Scientist: How does a small helical binder cover an exposed hydrophobic patch while suiting the charged and polar groups around it? That is the problem posed by this site on a KH domain-containing protein from Deinococcus.

The target sequence is: MNRDQGQHYGPDQQIDVEELVEFLARQMVDEPEQVRVHRQGQTLLIRVGEGEEGRLIGRQGRVIQAIRTLARSATPPRSRLTVDLDGPRSAHKEKRRP

The starting minibinder, 82 residues long, is: SEMFRRIQAAHIRAWFKVLEDPEGLTEDEVAAAMDVVFIPLATPEGKKIFRRMKAGQDTSKFSPMGKRVFAEKMKKYPEFFQ

Predicted structure:
Amino acid sequence: MNRDQGQHYGPDQQIDVEELVEFLARQMVDEPEQVRVHRQGQTLLIRVGEGEEGRLIGRQGRVIQAIRTLARSATPPRSRLTVDLDGPRSAHKEKRRP
Amino acid sequence: SEMFRRIQAAHIRAWFKVLEDPEGLTEDEVAAAMDVVFIPLATPEGKKIFRRMKAGQDTSKFSPMGKRVFAEKMKKYPEFFQ
């Protein structure tokens, strides 16, 4: 199970879904070094550089929805994993920084 | 570079699964998302990985929508499907 040892399961070279999501998010932004992915419960939360949230969301949400779909496809069938932007509060907090 | 190839393989594999079962996405949503997905594959290495994995993919497993989107992308991005 991924919960115990992670990437040592699976029939071949499985990767950690957090790594996949981080890689995809990094490809969508101009400052990939600002991308962070962390898990909170069943949700992977993606943080991007200030002002780049729209790039990760994409027109009509198409990019973030594609990432959600790919993340679910990369996890076991019974997984309830979802992905979301670490979003309005992170963007709001970033704007209020001293 | 080996981590890049592994991530891209997982990325492409997950996309083929989406074409098999789009899970409530409309055809336009899948097509638009697939356009965005090709951005990270627009390198010689990425294209080579995609072509190798496509050659091993059983496309008869794609849903009717998946088949239509795949056929459209074969025409739109010939550099990936040569």

Colleague: Every structure and binding effect we discuss is a computational prediction, not a measurement. Initially, the binder's first helix lies across the target's Ile15, Phe23, Leu24, Leu70 and Ser73. Its second helix meets target residues including Met28, Arg62, Val63 and Ala66.

Scientist: Take that as the working design. What happens on changing the binder's alanine 14 to glutamine?

Colleague: The mutant is inferior by the score. Ala14, in the first helix, rests against the target's Leu70 and Ser73, and with glutamine the binder cannot be placed reliably. A longer, polar side chain probably lacks room where a methyl group fits.

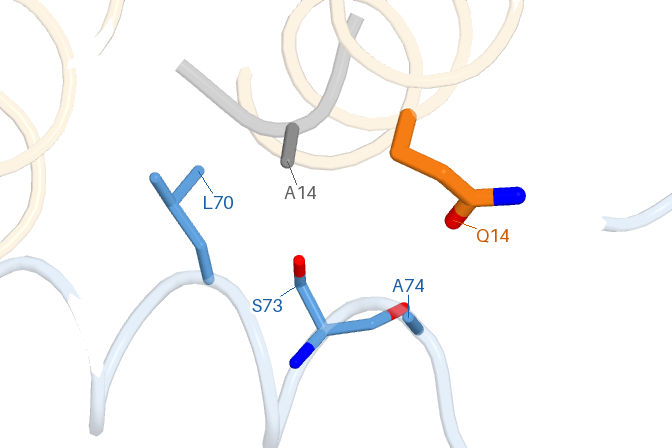
Alanine 14 to glutamine near target Leu70, Ser73 and Ala74, with the old side chain gray, the new one orange and target residues blue. In every panel, a dashed line is a polar contact in that particular model; a bond that most other predictions lack is treated as absent in the text.

Scientist: What about histidine 11 to tyrosine with lysine 17 to tyrosine?

Colleague: By the score, that pair is inferior. In the first helix, His11 touches the target's Leu24 and Leu70, while Lys17 hydrogen-bonds to the backbone of target Ser73. The mutant's position is uncertain, so crowding by the rings and loss of that bond are only possibilities.

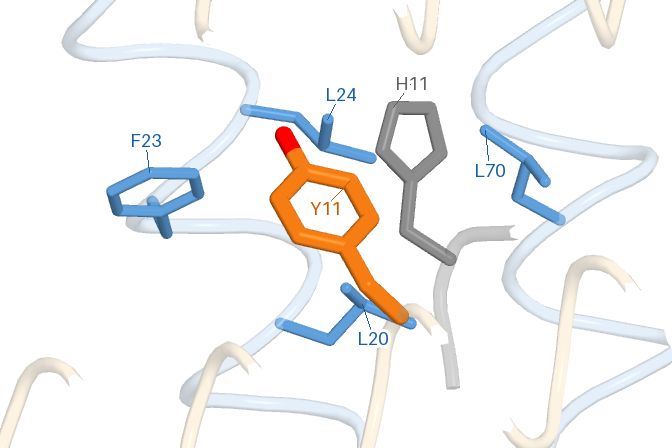
Histidine 11 to tyrosine, beside target Leu20, Phe23, Leu24 and Leu70.

Scientist: And phenylalanine 4 to arginine with lysine 54 to phenylalanine?

Colleague: This is also inferior by the score, with no dependable arrangement of the complex. The binder's Phe4 originally leans on target Phe23, whereas Lys54, in its third helix, makes no lasting contact. Either a lost aromatic contact or a newly exposed hydrophobic ring might matter, but the pair cannot tell us which.

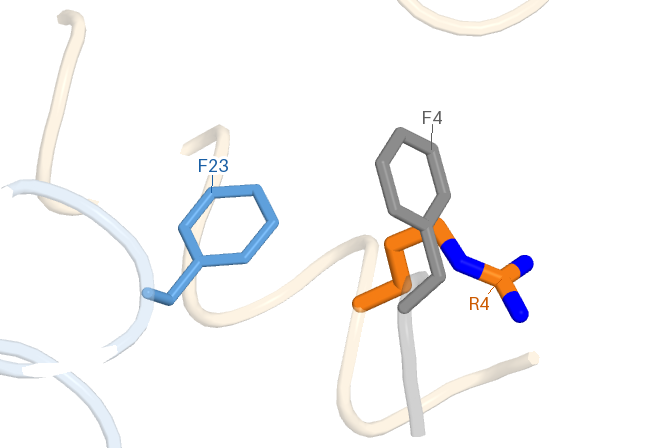
Phenylalanine 4 to arginine, next to target Phe23.

Scientist: Suppose we change lysine 17 to glycine and glutamate 23 to tryptophan.

Colleague: The result is inferior by the score, and its docking is unclear. Glycine has no side chain to reach target Ser73 and tends to loosen helices. The binder's Glu23 sits in a loop without steady target contact, though tryptophan there could carry its own cost.

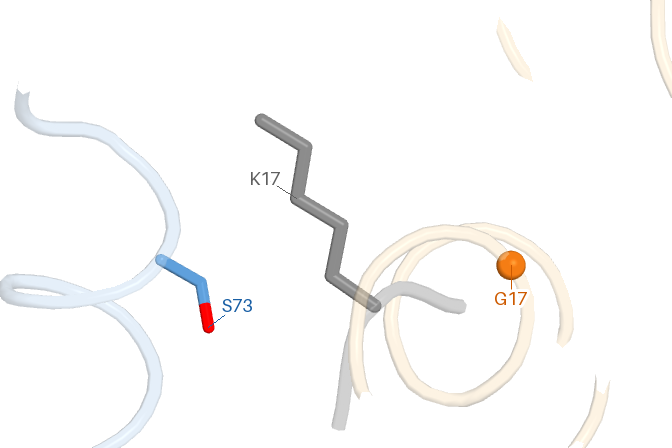
Lysine 17 to glycine near target Ser73, with the mutant laid onto the earlier design's pose.

Scientist: How about glutamine 8 to methionine with lysine 17 to threonine?

Colleague: Inferior by the score, so the start remains the working design. The binder's Gln8 lies against target Phe23, but the mutant has no trustworthy placement to compare. Threonine may be too short to replace lysine's bond to target Ser73, although methionine could also be responsible.

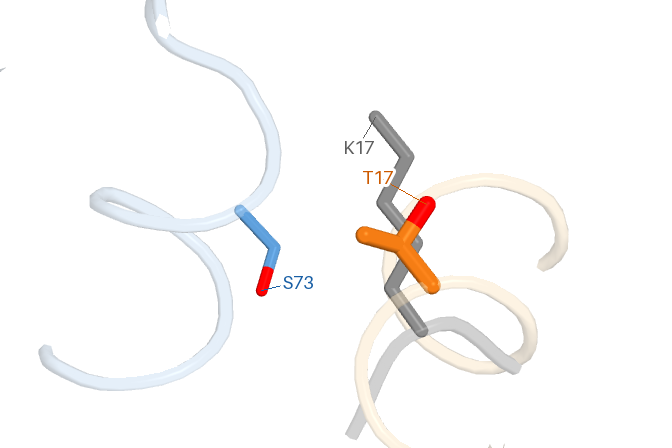
Lysine 17 to threonine, beside target Ser73.

Scientist: What comes of histidine 11 to serine with alanine 32 to glutamate?

Colleague: The score is about level, and neither is kept. Ser11 gives up the target's Leu24 and Leu70 and only grazes its Leu20. In the binder's second helix, Glu32 adds a salt bridge to target Arg62, and Ala33 gains contact with target Thr69. Gains and losses may cancel.

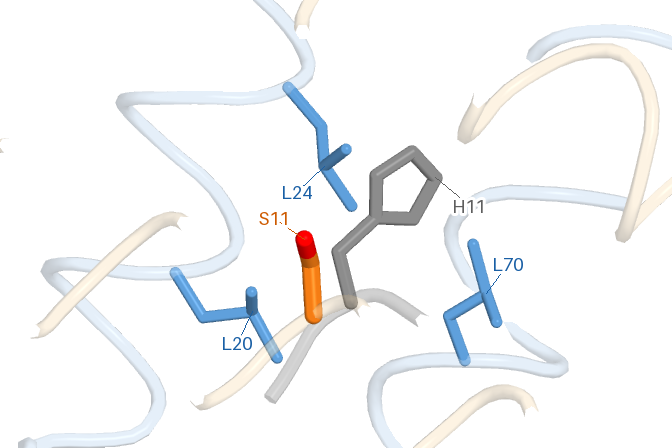
Histidine 11 to serine, among target Leu20, Leu24 and Leu70.

Scientist: And histidine 11 to leucine with alanine 33 to threonine?

Colleague: That mutant is far superior by the score and becomes the working design. Leu11 keeps contact with the target's Leu24 and Leu70 and adds its Leu20. Thr33 retains target Ala66 and reaches target Thr69. A cluster of leucines plausibly suits another aliphatic side chain better than histidine, whose polar nitrogens are costly to bury without partners. Still, the credit belongs to the pair.

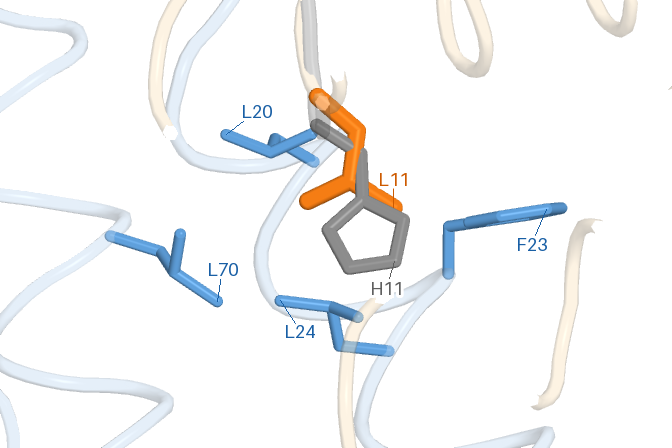
Histidine 11 to leucine, with target Leu20, Phe23, Leu24 and Leu70.

Scientist: From there, what about methionine 3 to arginine and phenylalanine 4 to arginine?

Colleague: Together they are superior by the score, and both carry forward. Near the start of the first helix, Met3 hardly reaches target Glu19, whereas Arg3 forms a salt bridge with it. Arg4 lies against target Phe23 as phenylalanine does, which its long stem and flat tip allow. The earlier inferior mutant containing Arg4 has a different partner substitution and background, so context seems to matter.

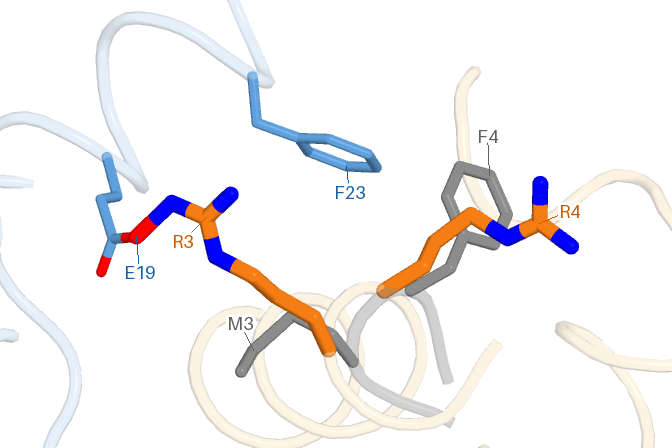
Methionine 3 to arginine and phenylalanine 4 to arginine, near target Glu19 and Phe23.

Scientist: How does leucine 11 to alanine fare with arginine 13 to proline?

Colleague: It comes out inferior by the score. Ala11 retains only a faint touch on target Leu20, and Pro13 loses arginine's contact with target Tyr9. The binder's Ile7 and Val36 pick up target Leu20 and Leu24, respectively, without rescuing it. An underfilled leucine cluster and proline's disruption of the helix are both plausible causes.

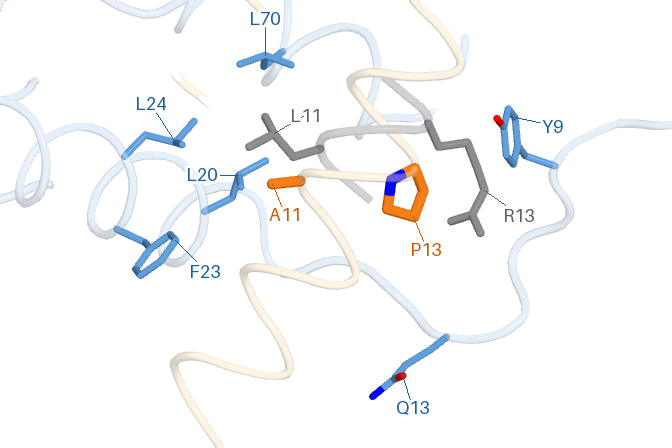
Leucine 11 to alanine and arginine 13 to proline, with target residues including Tyr9, Leu20, Leu24 and Leu70.

Scientist: What does arginine 3 to asparagine do alone?

Colleague: It leaves the score essentially unchanged, and Arg3 stays. The shorter, neutral asparagine loses the salt bridge and merely brushes target Glu19. That bridge therefore seems to add little to predicted binding, which cautions against crediting it for the gain from the two arginines.

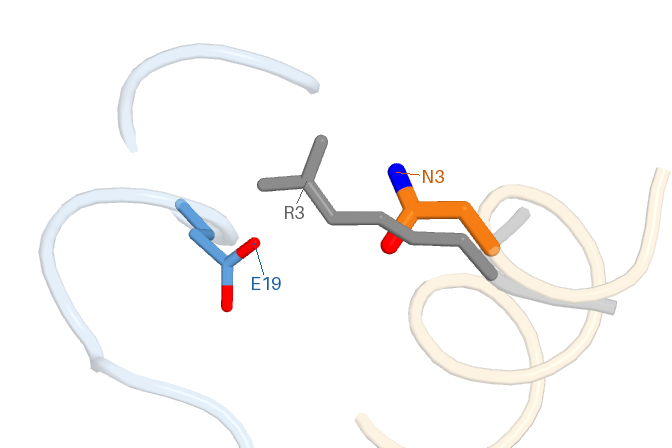
Arginine 3 to asparagine, beside target Glu19.

Scientist: And tryptophan 15 to tyrosine?

Colleague: Tyrosine is superior by the score and joins the working design. In this background Trp15, on the first helix, only skims target Leu70, while Tyr15 settles against it. The binder's Arg3 also gains packing against target Glu19. This substitution stands alone, so it earns the credit, perhaps because the smaller ring fits more readily beside the leucine.

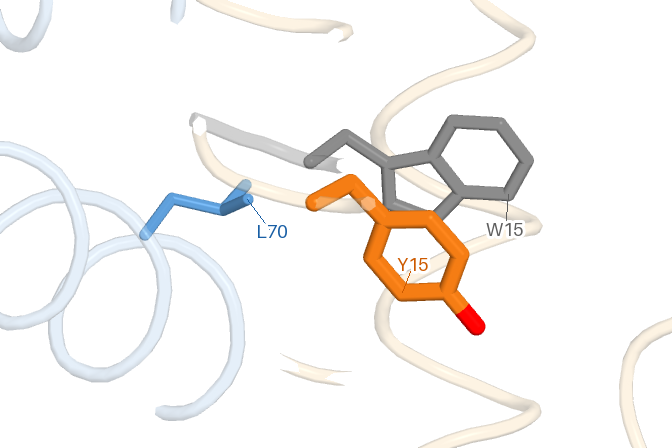
Tryptophan 15 to tyrosine, next to target Leu70.

Scientist: Then what of tyrosine 15 to phenylalanine with threonine 33 to phenylalanine?

Colleague: By the score, the mutant is inferior. Phe15 loses target Leu70, although Phe33 keeps the target's Ala66 and Leu70 and adds its Thr69. Despite some other new contacts, binder Leu11 leaves target Leu24, and binder Ala14 loses its backbone hydrogen bond to target Ser73. The interface appears to shift, whether from the missing hydroxyl or the rigid new ring.

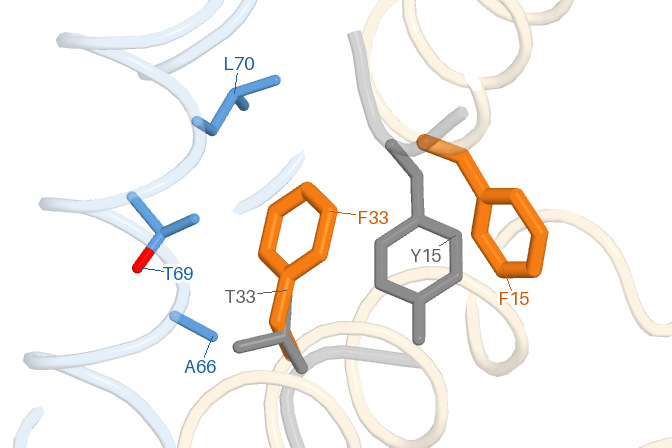
Tyrosine 15 to phenylalanine and threonine 33 to phenylalanine, near target Ala66, Thr69 and Leu70.

Scientist: What follows from arginine 13 to lysine?

Colleague: The two are comparable by the score, so arginine remains. In the working design Arg13 makes only glancing contact with target Tyr9, and lysine makes no consistent contact. It preserves the positive charge and suits a helix, so presumably little is lost.

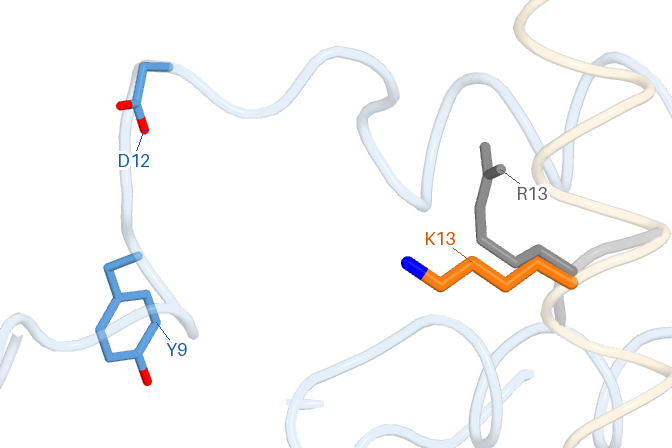
Arginine 13 to lysine, with target Tyr9 and Asp12.

Scientist: Consider arginine 6 to methionine with lysine 17 to glutamine.

Colleague: The score hardly moves, and neither is adopted. In the first helix, Met6 rests on target Ile15, where Arg6 only grazes that residue and target Asp12. Gln17 preserves the hydrogen bond to the backbone of target Ser73 and also bonds to its side chain. Those gains may be offset, since binder Ala14 loses packing against that serine, as binder Arg3 does against target Glu19.

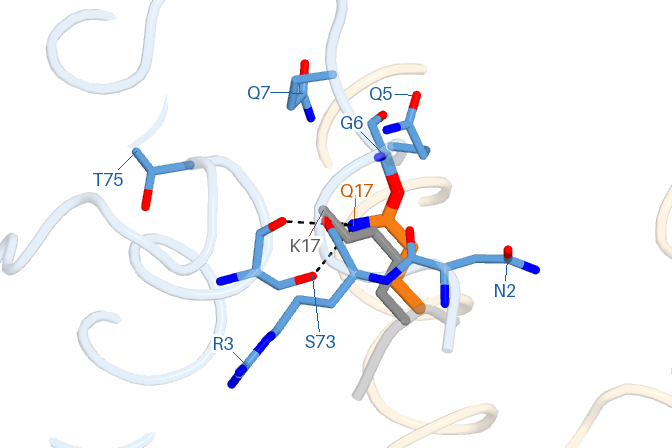
Lysine 17 to glutamine, with target residues including Ser73 and Thr75.

Scientist: How about isoleucine 39 to valine?

Colleague: It is roughly a tie by the score, and isoleucine stays. From the second helix, either side chain contacts target Met28, so the extra carbon seems dispensable. Binder Arg3 loses its packing against target Glu19 without evident cost.

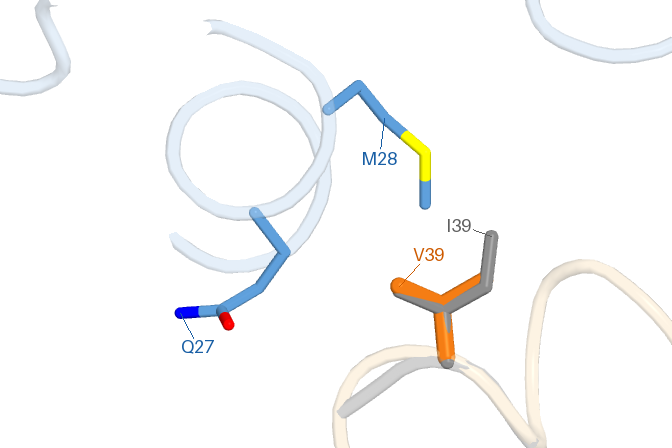
Isoleucine 39 to valine, beside target Gln27 and Met28.

Scientist: And arginine 4 to lysine with threonine 33 to arginine?

Colleague: That pair is about equal by the score, leaving the working design as it is. Lys4 still lies on target Phe23. Arg33 keeps target Ala66 but trades the target's Leu70 for hydrogen bonds to its Gln65 and Thr69. Binder Met34 gains the target's Thr69 and Leu70, while losses include binder Tyr15's contact with that leucine. Position 33 apparently accepts a long, flexible side chain through an exchange of contacts.

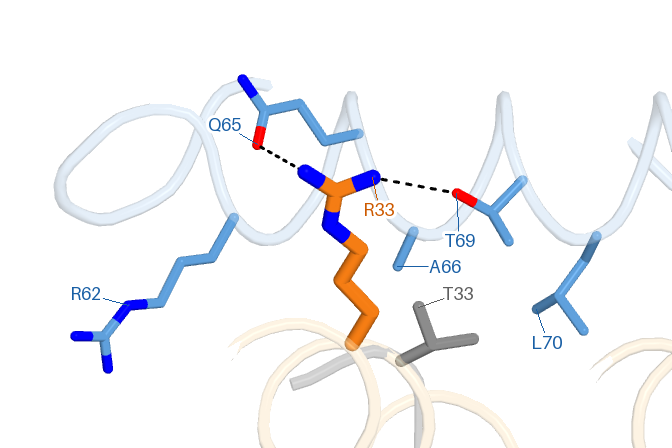
Threonine 33 to arginine, among target Arg62, Gln65, Ala66, Thr69 and Leu70.

Scientist: What about arginine 3 to valine with isoleucine 7 to methionine?

Colleague: The score shows no real difference, so neither carries forward. Val3 gives up the salt bridge to target Glu19. Along the same helix, Met7 keeps the target's Glu19 and Phe23 and swaps its Ile15 for Leu20, while binder Val36 gains target Met28. Methionine seems to offer similar hydrophobic cover to isoleucine.

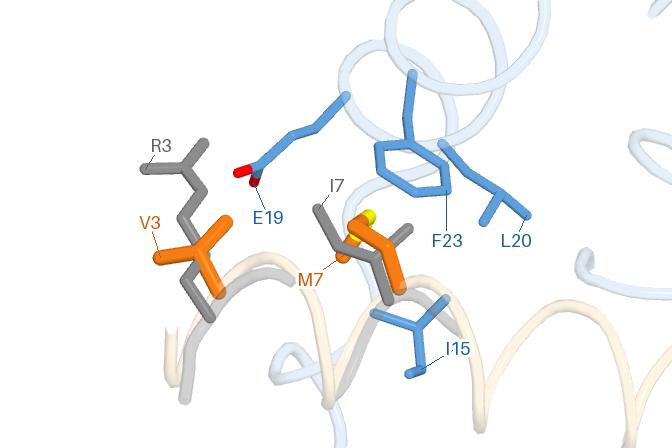
Arginine 3 to valine and isoleucine 7 to methionine, near target Ile15, Glu19, Leu20 and Phe23.

Scientist: Which design stands highest overall?

Colleague: The working design, combining methionine 3 to arginine, phenylalanine 4 to arginine, histidine 11 to leucine, tryptophan 15 to tyrosine and alanine 33 to threonine. It is far superior to the start by the score, and its interface is predicted with confidence.

Its sequence is: SERRRRIQAALIRAYFKVLEDPEGLTEDEVAATMDVVFIPLATPEGKKIFRRMKAGQDTSKFSPMGKRVFAEKMKKYPEFFQ

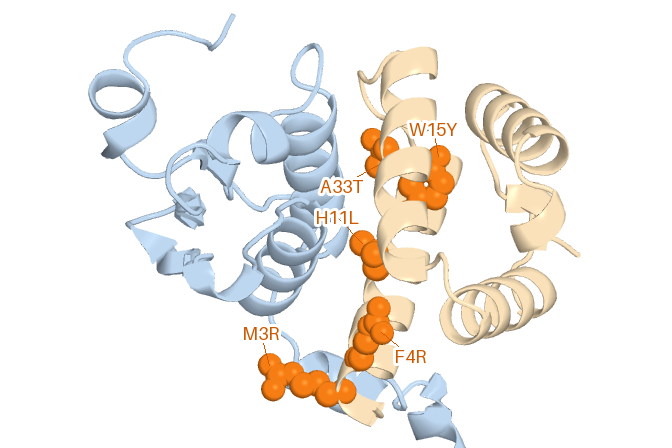
The whole final complex, with the target pale blue, the binder pale orange and side chains that differ from the start as orange spheres.

Scientist: So what does this target want from a binder?

Colleague: The predictions favor a closely fitted hydrophobic center. On the binder's first helix, that means leucine at 11 against the target's Leu20, Leu24 and Leu70, tyrosine at 15 beside target Leu70, and isoleucine or methionine at 7 over target Phe23. Near target Ser73, they favor a small alanine at 14 and a long hydrogen-bond donor, lysine or glutamine, at 17. Arginine or lysine serves at binder position 4, while the salt bridge from position 3 appears optional.

On the second helix, threonine at 33 covers the target's Ala66 and Leu70, with arginine tolerated. The binder's Val36, Val37, Ile39 and Pro40 extend the nonpolar surface across the target's Val63, Leu70, Met28 and Phe23.

The predictions disfavor glutamine at binder position 14 and rank tryptophan below tyrosine at 15. Less certainly, because the evidence comes from paired substitutions, they argue against tyrosine or alanine at 11, proline at 13, tyrosine, glycine or threonine at 17, and phenylalanine at both 15 and 33.